# Designing a minibinder for a CheW-like domain

The binder covers a largely hydrophobic stretch of strands on a bacterial CheW-like domain-containing protein, together with neighboring loops that mix nonpolar and charged side chains.

Target sequence: MKKKSDKKELKQFLIFTVAGKKFAIELDYITEIGEYMEIMIVPRAKKYILGVINLRGIIVPVISLRKRFKLSEDKITKDTGLIYIKKDDVIYGIMVDKIEGIEKISNDKIGEVPKIFKENIDIAYFKGMFELNKQKIIVLKTDSIFE

Starting binder, a helical protein of 94 residues: NLEEAEKEAKNIINNPPQIYAIKEHAGGPETEEEKEIIKKVFEKAEKNERYKKILDLLKEKYVKDGEDSISFVVVAVVIEQFIKMVEKAEAEEQ

Computed backbone of the complex, before any changes:
């Protein structure tokens, strides 16, 4: 009987890589994941918006996390992935360097992000962090990515 | 297949929250290159009766009186995606 662990909410996270750093988003936000597909430029788009894609009749704006976090320029490779999330009944795409996998983590194992994590990434985007296989993984405030 | 493309176009048109999300994330200055892209998209749509009908529906639903240039950008983006869906379907029937 799993009496004790059933009272702690285990949450599933999608783990992915951006600019050599590992991040996580709660799976609850994610509607699907996919390979890179060509993105149509949107005139006048904000700098962190790559453009739009047509996801089976849904026109989805796509965000670059590299641009959002003011990191180095995007490079499209065979590993490049798209994470589709739902916020306020809208589907957005997030472009990442590589989708790593899904992990189950208890909320009580998610630690605080330091006040100063890295001066080139605003910690306002971070919800917490946890360690997996001796690697630190940053949990994102999913809603804050879209401001 | 044409029926599927038209069905998808109706789905796009009847998804205001998704369309307005695109508008919300566009608002920067427009380059001359972007103006030309938009112009060519509208020119292509005006030359085809099927695309013209979809374009008119999009304008009716998403472009309000007193012109909003960002609404025209959003319409151009959507009609271009519709055209690409149809062209892909036609190429696959070859």
């Amino acid at each position: 009987m799993k009496k004790k662990s059933d009272k702690k909410e285990l949450k599933q996270f999608l783990i992915f890589t951006v600019a050599g750093k590992k991040f996580a988003i709660e799976l609850d936000y994610i509607t699907e994941i996919g390979e890179y597909m060509e993105i149509m430029i949107v005139p006048r788009a904000k700098k962190y918006i790559l453009g739009v894609i047509n996801l089976r009749g849904i026109i989805v704006p796509v965000i670059s996390l590299r641009k959002r976090f003011k990191l180095s320029e995007d490079k499209i490779t065979k590993d490049t992935g798209l994470i589709y999330i739902k916020k306020d009944d809208v589907i957005y795409g997030i472009m990442v360097d590589k989708i790593e996998g899904i992990e189950k983590i208890s909320n009580d194992k998610i630690g605080e992000v330091p006040k100063i994590f890295k001066e080139n990434i605003d910690i306002a985007y971070f919800k917490g962090m946890f360690e997996l296989n001796k690697q630190k993984i940053i949990v994102l405030k999913t809603d804050s990515i879209f401001e | 297949n044409l029926e599927e493309a038209e069905k998808e176009a109706k789905n796009i048109i009847n998804n205001p929250p998704q369309i307005y999300a695109i508008k919300e994330h566009a608002g920067g200055p427009e380059t001359e290159e972007e103006k030309e892209i938009i112009k060519k998209v509208f020119e292509k749509a005006e030359k085809n009766e099927r695309y013209k009908k979809i374009l008119d529906l999009l304008k009716e639903k998403y472009v309000k009186d007193g012109e909003d240039s960002i609404s025209f950008v959003v319409v151009a983006v959507v009609i271009e995606q519709f055209i690409k869906m149809v062209e892909k379907a036609e190429a696959e029937e070859q």

All structures and binding effects described here are computed, not measured. Each mutant is made from, and compared with, the working design, meaning the best so far. Residues belong to the binder unless marked as the target's.

## Helices facing the target's loops and strands

Binder A21 rests against target V90, while E24 grazes target K46. Say we engineer in A21G+E24R. Gain, loss, or no real change in predicted binding?

Prediction: A large loss. The complex cannot be modelled reliably. Glycine may destabilize helix 2, and arginine may repel target K46, but their effects cannot be separated.

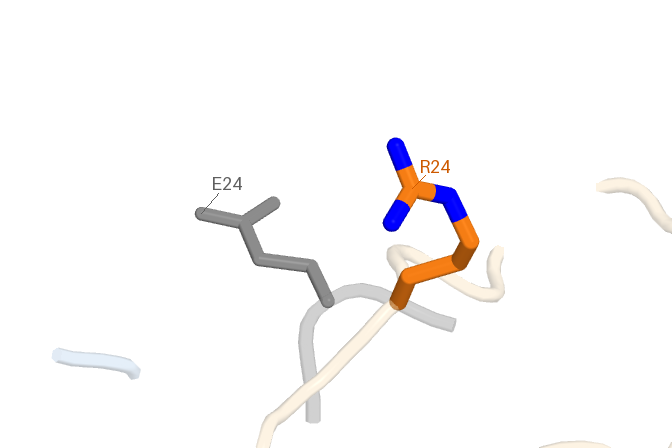
The E24R swap, with no target residue near enough to draw; close-ups show old side chains in gray, new ones in orange and target residues in blue. Only one of the repeated predictions is pictured each time, with dashes for its possible hydrogen bonds; the discussion ignores those that don't recur across predictions.

V77 lies against target M40, which A76 only brushes. True or false: A76W+V77W is expected to favor binding.

Prediction: False; it strongly disfavors binding. No dependable bound arrangement emerges, perhaps because two tryptophans are too bulky for this face of helix 5.

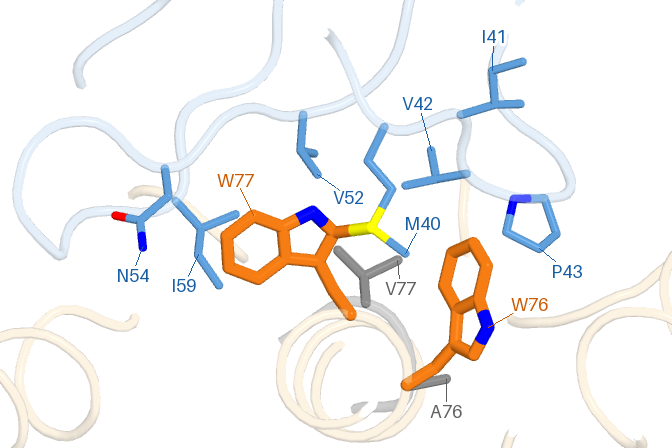
A76W+V77W, with target residues including M40, V42 and I59.

E8 contacts target G57, and E80 contacts target M40. Is the E8K+E80R mutant predicted to bind less or more avidly than the working design?

Prediction: Less avidly. The binder's placement is uncertain, so contacts cannot explain the loss or assign it to either charge reversal.

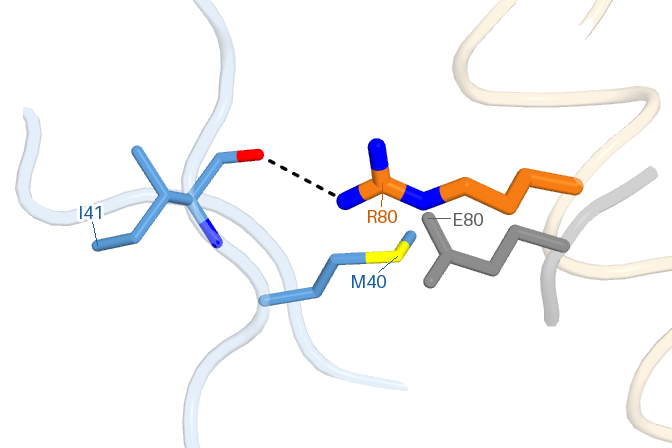
E80R beside target M40 and I41.

V73 sits against target P43. Suppose we introduce V73W. Gain, loss, or no real change in modelled binding?

Prediction: Loss. The mutant has no trustworthy fit on the target. The space beside the proline may be too small for an indole ring.

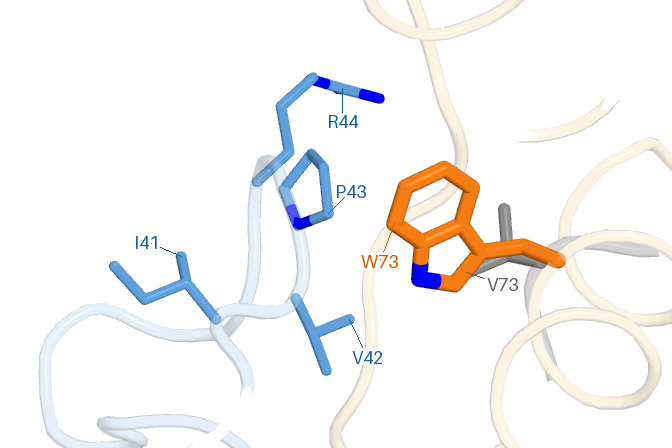
V73W with target I41, V42, P43 and R44.

E80 leans on target M40. True or false: relative to the working design, E80Q is predicted to favor binding.

Prediction: True, and E80Q is carried forward. Q80 keeps the contact with target M40, V77 loses its own, and K84 gains a salt bridge to target E38. Removing a negative charge may free K84 to pair across the interface. Arginine also removes that charge, but it adds a positive one and was tried only alongside E8K.

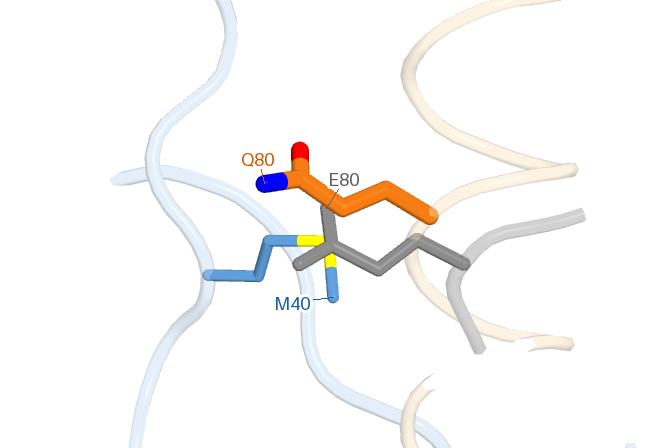
E80Q next to target M40.

M85 makes only glancing contact with target N54. Should we expect the M85Y mutant to bind less or more avidly?

Prediction: Far less avidly. No reliable complex is found, leaving the cause unclear. A rigid aromatic ring may fit poorly where flexible methionine can adjust.

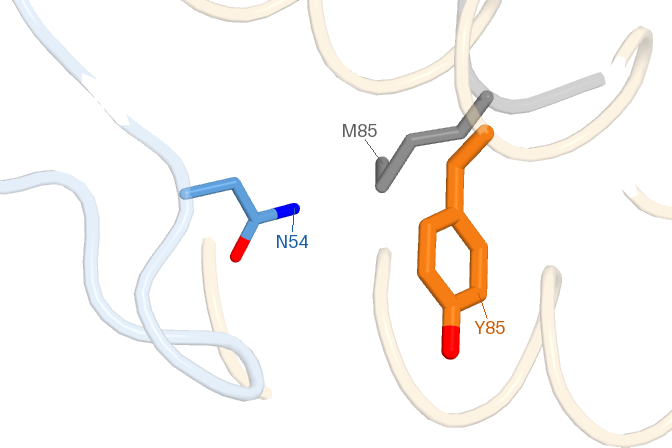
M85Y near target N54.

Q81 touches target M40 and N54. Say we build in Q81M. Gain, loss, or no real change in computed binding?

Prediction: A large gain, and Q81M joins the working design. M81 keeps both contacts and adds target V52, I53 and I59. Elsewhere, E8 reaches target R56 and I12 forms a backbone hydrogen bond with target G57, though the K84 salt bridge is lost. Methionine probably suits this mostly hydrophobic patch better than a polar amide does.

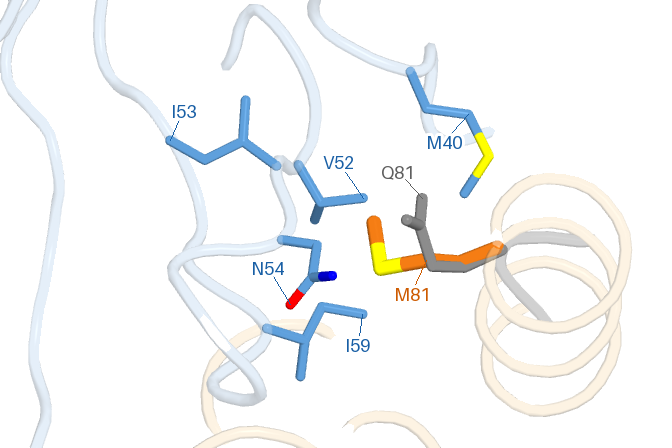
Q81M among target M40, V52, I53, N54 and I59.

## Around the target's P43–K46 loop

E24 skims target K46, and V73 rests on target P43. True or false: E24Y+V73I is expected to favor binding.

Prediction: False; binding is essentially unaffected, and neither swap is kept. Y24 still hardly meets target K46. I73 adds contact with target R44 while I70 loses it, and H25 gains a hydrogen bond to target Y92. These changes may roughly cancel.

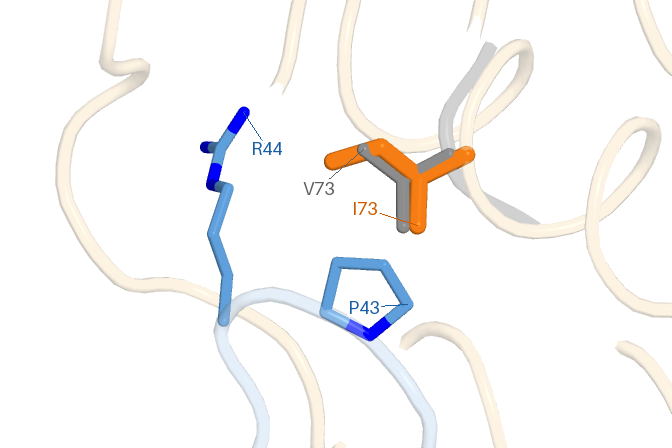
V73I with target P43 and R44.

H25 nestles against target I49 and Y92, hydrogen-bonds to target Y48, and shares a backbone hydrogen bond with target K46. Is the H25L mutant predicted to bind less or more avidly?

Prediction: Far less avidly. Leucine keeps the backbone bond and touches target I49 and P61, but gives up both tyrosines, while I70 loses target R44. The new nonpolar contact apparently cannot, by itself, replace histidine's interactions.

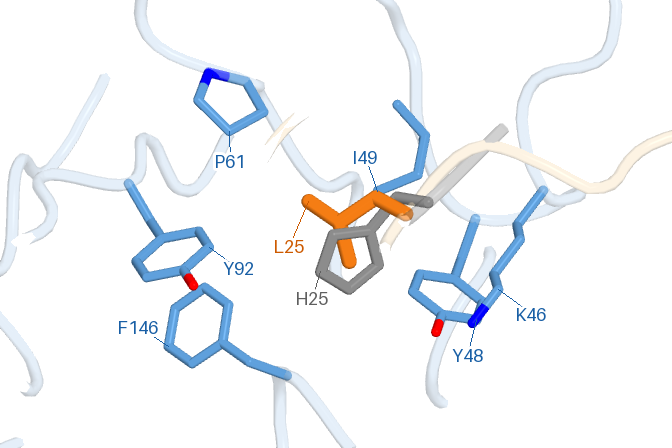
H25L with target K46, Y48, I49, P61, Y92 and F146.

A21 now lightly brushes target P61, V90 and Y92. Suppose we make A21M. Gain, loss, or no real change in predicted binding?

Prediction: A large loss. M21 presses on target I59 and P61, and contacts shift around target R56 and G57: E8 and Q18 gain hydrogen bonds, but E8 and N11 lose packing and I12 loses its backbone bond. The longer side chain may push neighboring parts of the binder out of position.

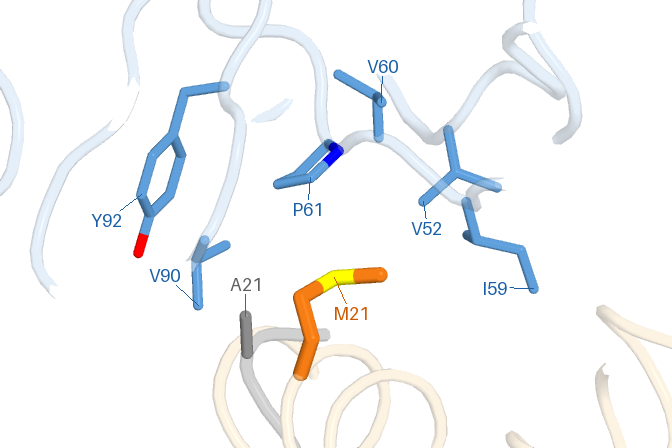
A21M with target residues including I59, P61, V90 and Y92.

G28, in a binder loop, hydrogen-bonds to target R44 through its backbone. True or false: G28S is computed to favor binding.

Prediction: False; it strongly disfavors binding. S28 loses those bonds, and E34 loses its hold on target P43 and R44. G27 gains a backbone bond to target P43 and E30 a salt bridge to target R44, seemingly too little to compensate. The loop may need a conformation that glycine adopts most easily.

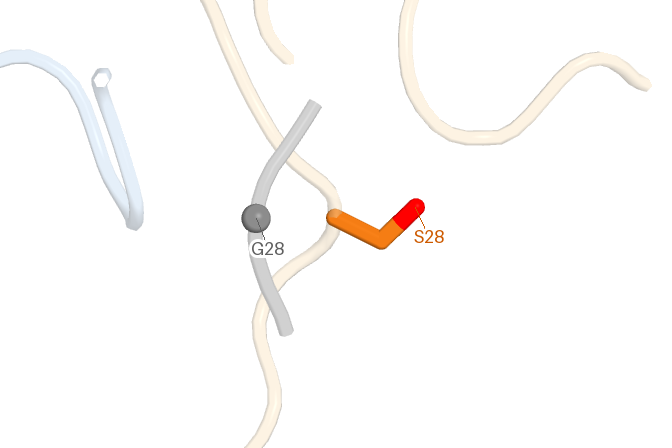
G28S, with the old binder overlaid on the new model and no target residue close enough to show.

H25 contacts target K46, Y48, I49 and Y92, while A26 merely skirts target residues V42 through K46. Would you expect the H25L+A26I mutant to bind less or more avidly?

Prediction: More avidly, and both swaps are carried forward. L25 makes the same contacts as in the single mutant, while I26 settles against target V42 and R44. I22 gains target P61, although I12 and Q18 give up some contacts. Since H25L alone is strongly unfavorable, A26I makes the difference, probably by filling space that alanine leaves open. Whether A26I would help without H25L is untested.

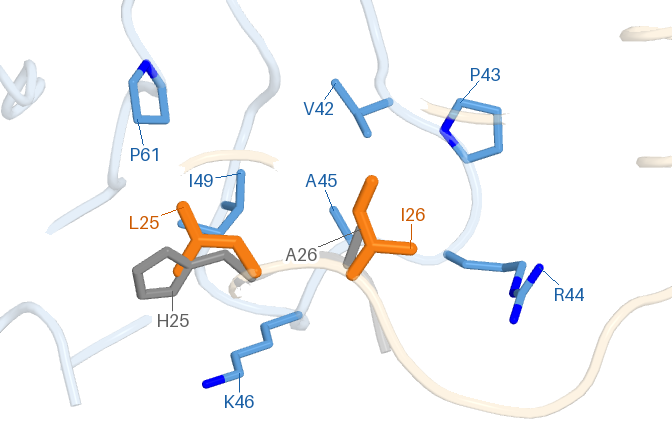
H25L+A26I with target residues including V42, R44, I49 and P61.

E30 lies alongside target R44. Say we engineer in E30D. Gain, loss, or no real change in modelled binding?

Prediction: No real change, so E30 stays. D30 adds a salt bridge to target R44, and I38 replaces E34 against target P43. The bridge may earn little because water competes for both charges.

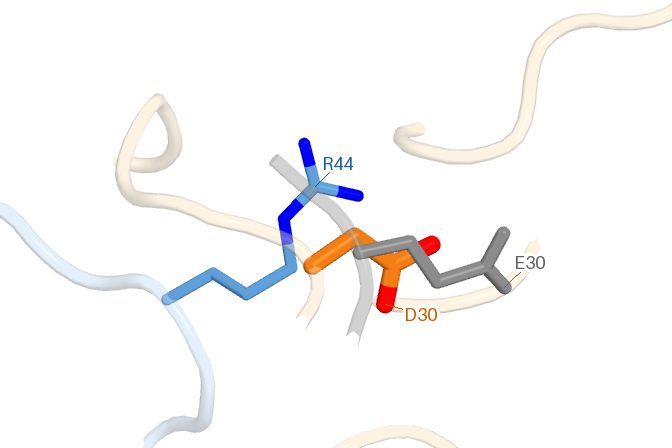
E30D beside target R44.

## Across the strands and their flanking loop

Q18 touches target I58 and I59 and hydrogen-bonds to the backbone of target I59 and I91. True or false: Q18N is predicted to favor binding.

Prediction: False; it strongly disfavors binding. The contacts do not readily explain this, since N18 keeps them all and adds target V90. I12 trades contact with target I58 for a backbone bond to target G57, so the shorter amide may force a strained fit.

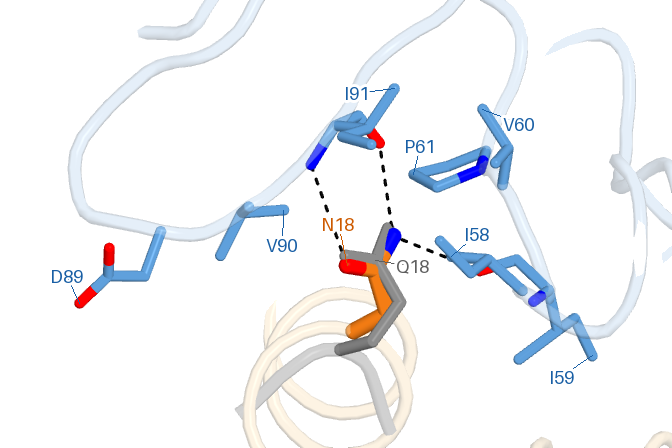
Q18N with target residues including I58, I59, V90 and I91.

L25 meets target K46, I49 and P61, while M81 spans target M40, V52, I53, N54 and I59. Is the L25V+M81L mutant expected to bind less or more avidly?

Prediction: Far less avidly. V25 keeps the same partners, but L81 no longer reaches target I53 or N54, and helix 1 sheds contacts. Leucine's shorter reach could be responsible, as could valine's weaker preference for helices; neither swap is tested alone.

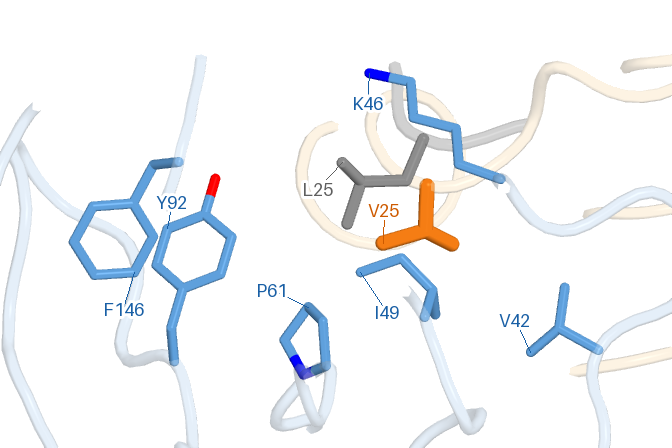
L25V with target residues including K46, I49 and P61.

E24 just reaches target K46, and V73 sits on target P43. Suppose we introduce E24T+V73K. Gain, loss, or no real change in computed binding?

Prediction: A large loss. T24 stays peripheral, K73 only grazes target P43 and R44, and G27 and G28 lose hydrogen bonds to target R44. Lysine may disturb a nonpolar contact beside a positive residue, though threonine could also weaken helix 2.

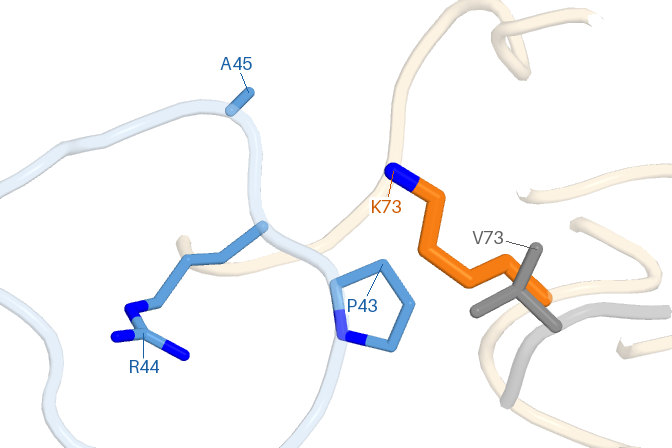
V73K with target P43, R44 and A45.

## The whole interface

The best design carries H25L+A26I+E80Q+Q81M. It is predicted to bind far better than the start, and its interface is modelled with confidence.

Final sequence: NLEEAEKEAKNIINNPPQIYAIKELIGGPETEEEKEIIKKVFEKAEKNERYKKILDLLKEKYVKDGEDSISFVVVAVVIQMFIKMVEKAEAEEQ

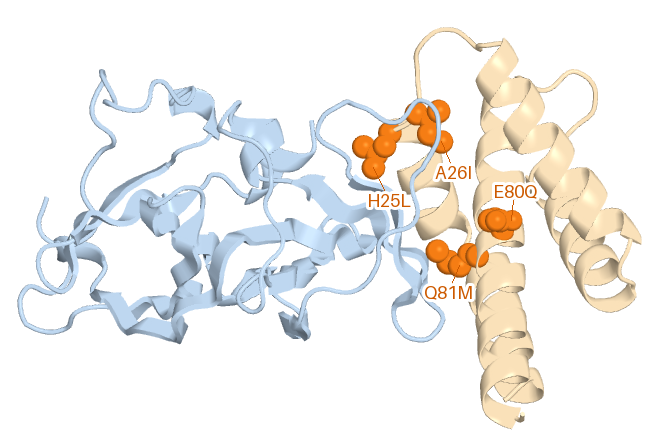
The final complex, with the target pale blue, the binder pale orange and side chains that differ from the start as orange spheres.

The predictions favor a long, flexible, nonpolar side chain at binder position 81, where methionine covers the target patch around M40, V52 and I59, with neutral glutamine beside it at 80. They favor isoleucine at 26 against target V42 and R44, and leucine at 25 only in its company. They also favor keeping glutamine at 18 to reach the target's backbone, small alanine at 21, glycine at 28 beside target R44, and a modest hydrophobic residue at 73 on target P43.

They argue against bulky aromatics at 73 or 85, paired tryptophans at 76 and 77, and shortening the side chain at 18. Every mutant that adds lysine or arginine also fares worse, though none isolates a single swap. An extra salt bridge or hydrogen bond does not by itself ensure better predicted binding.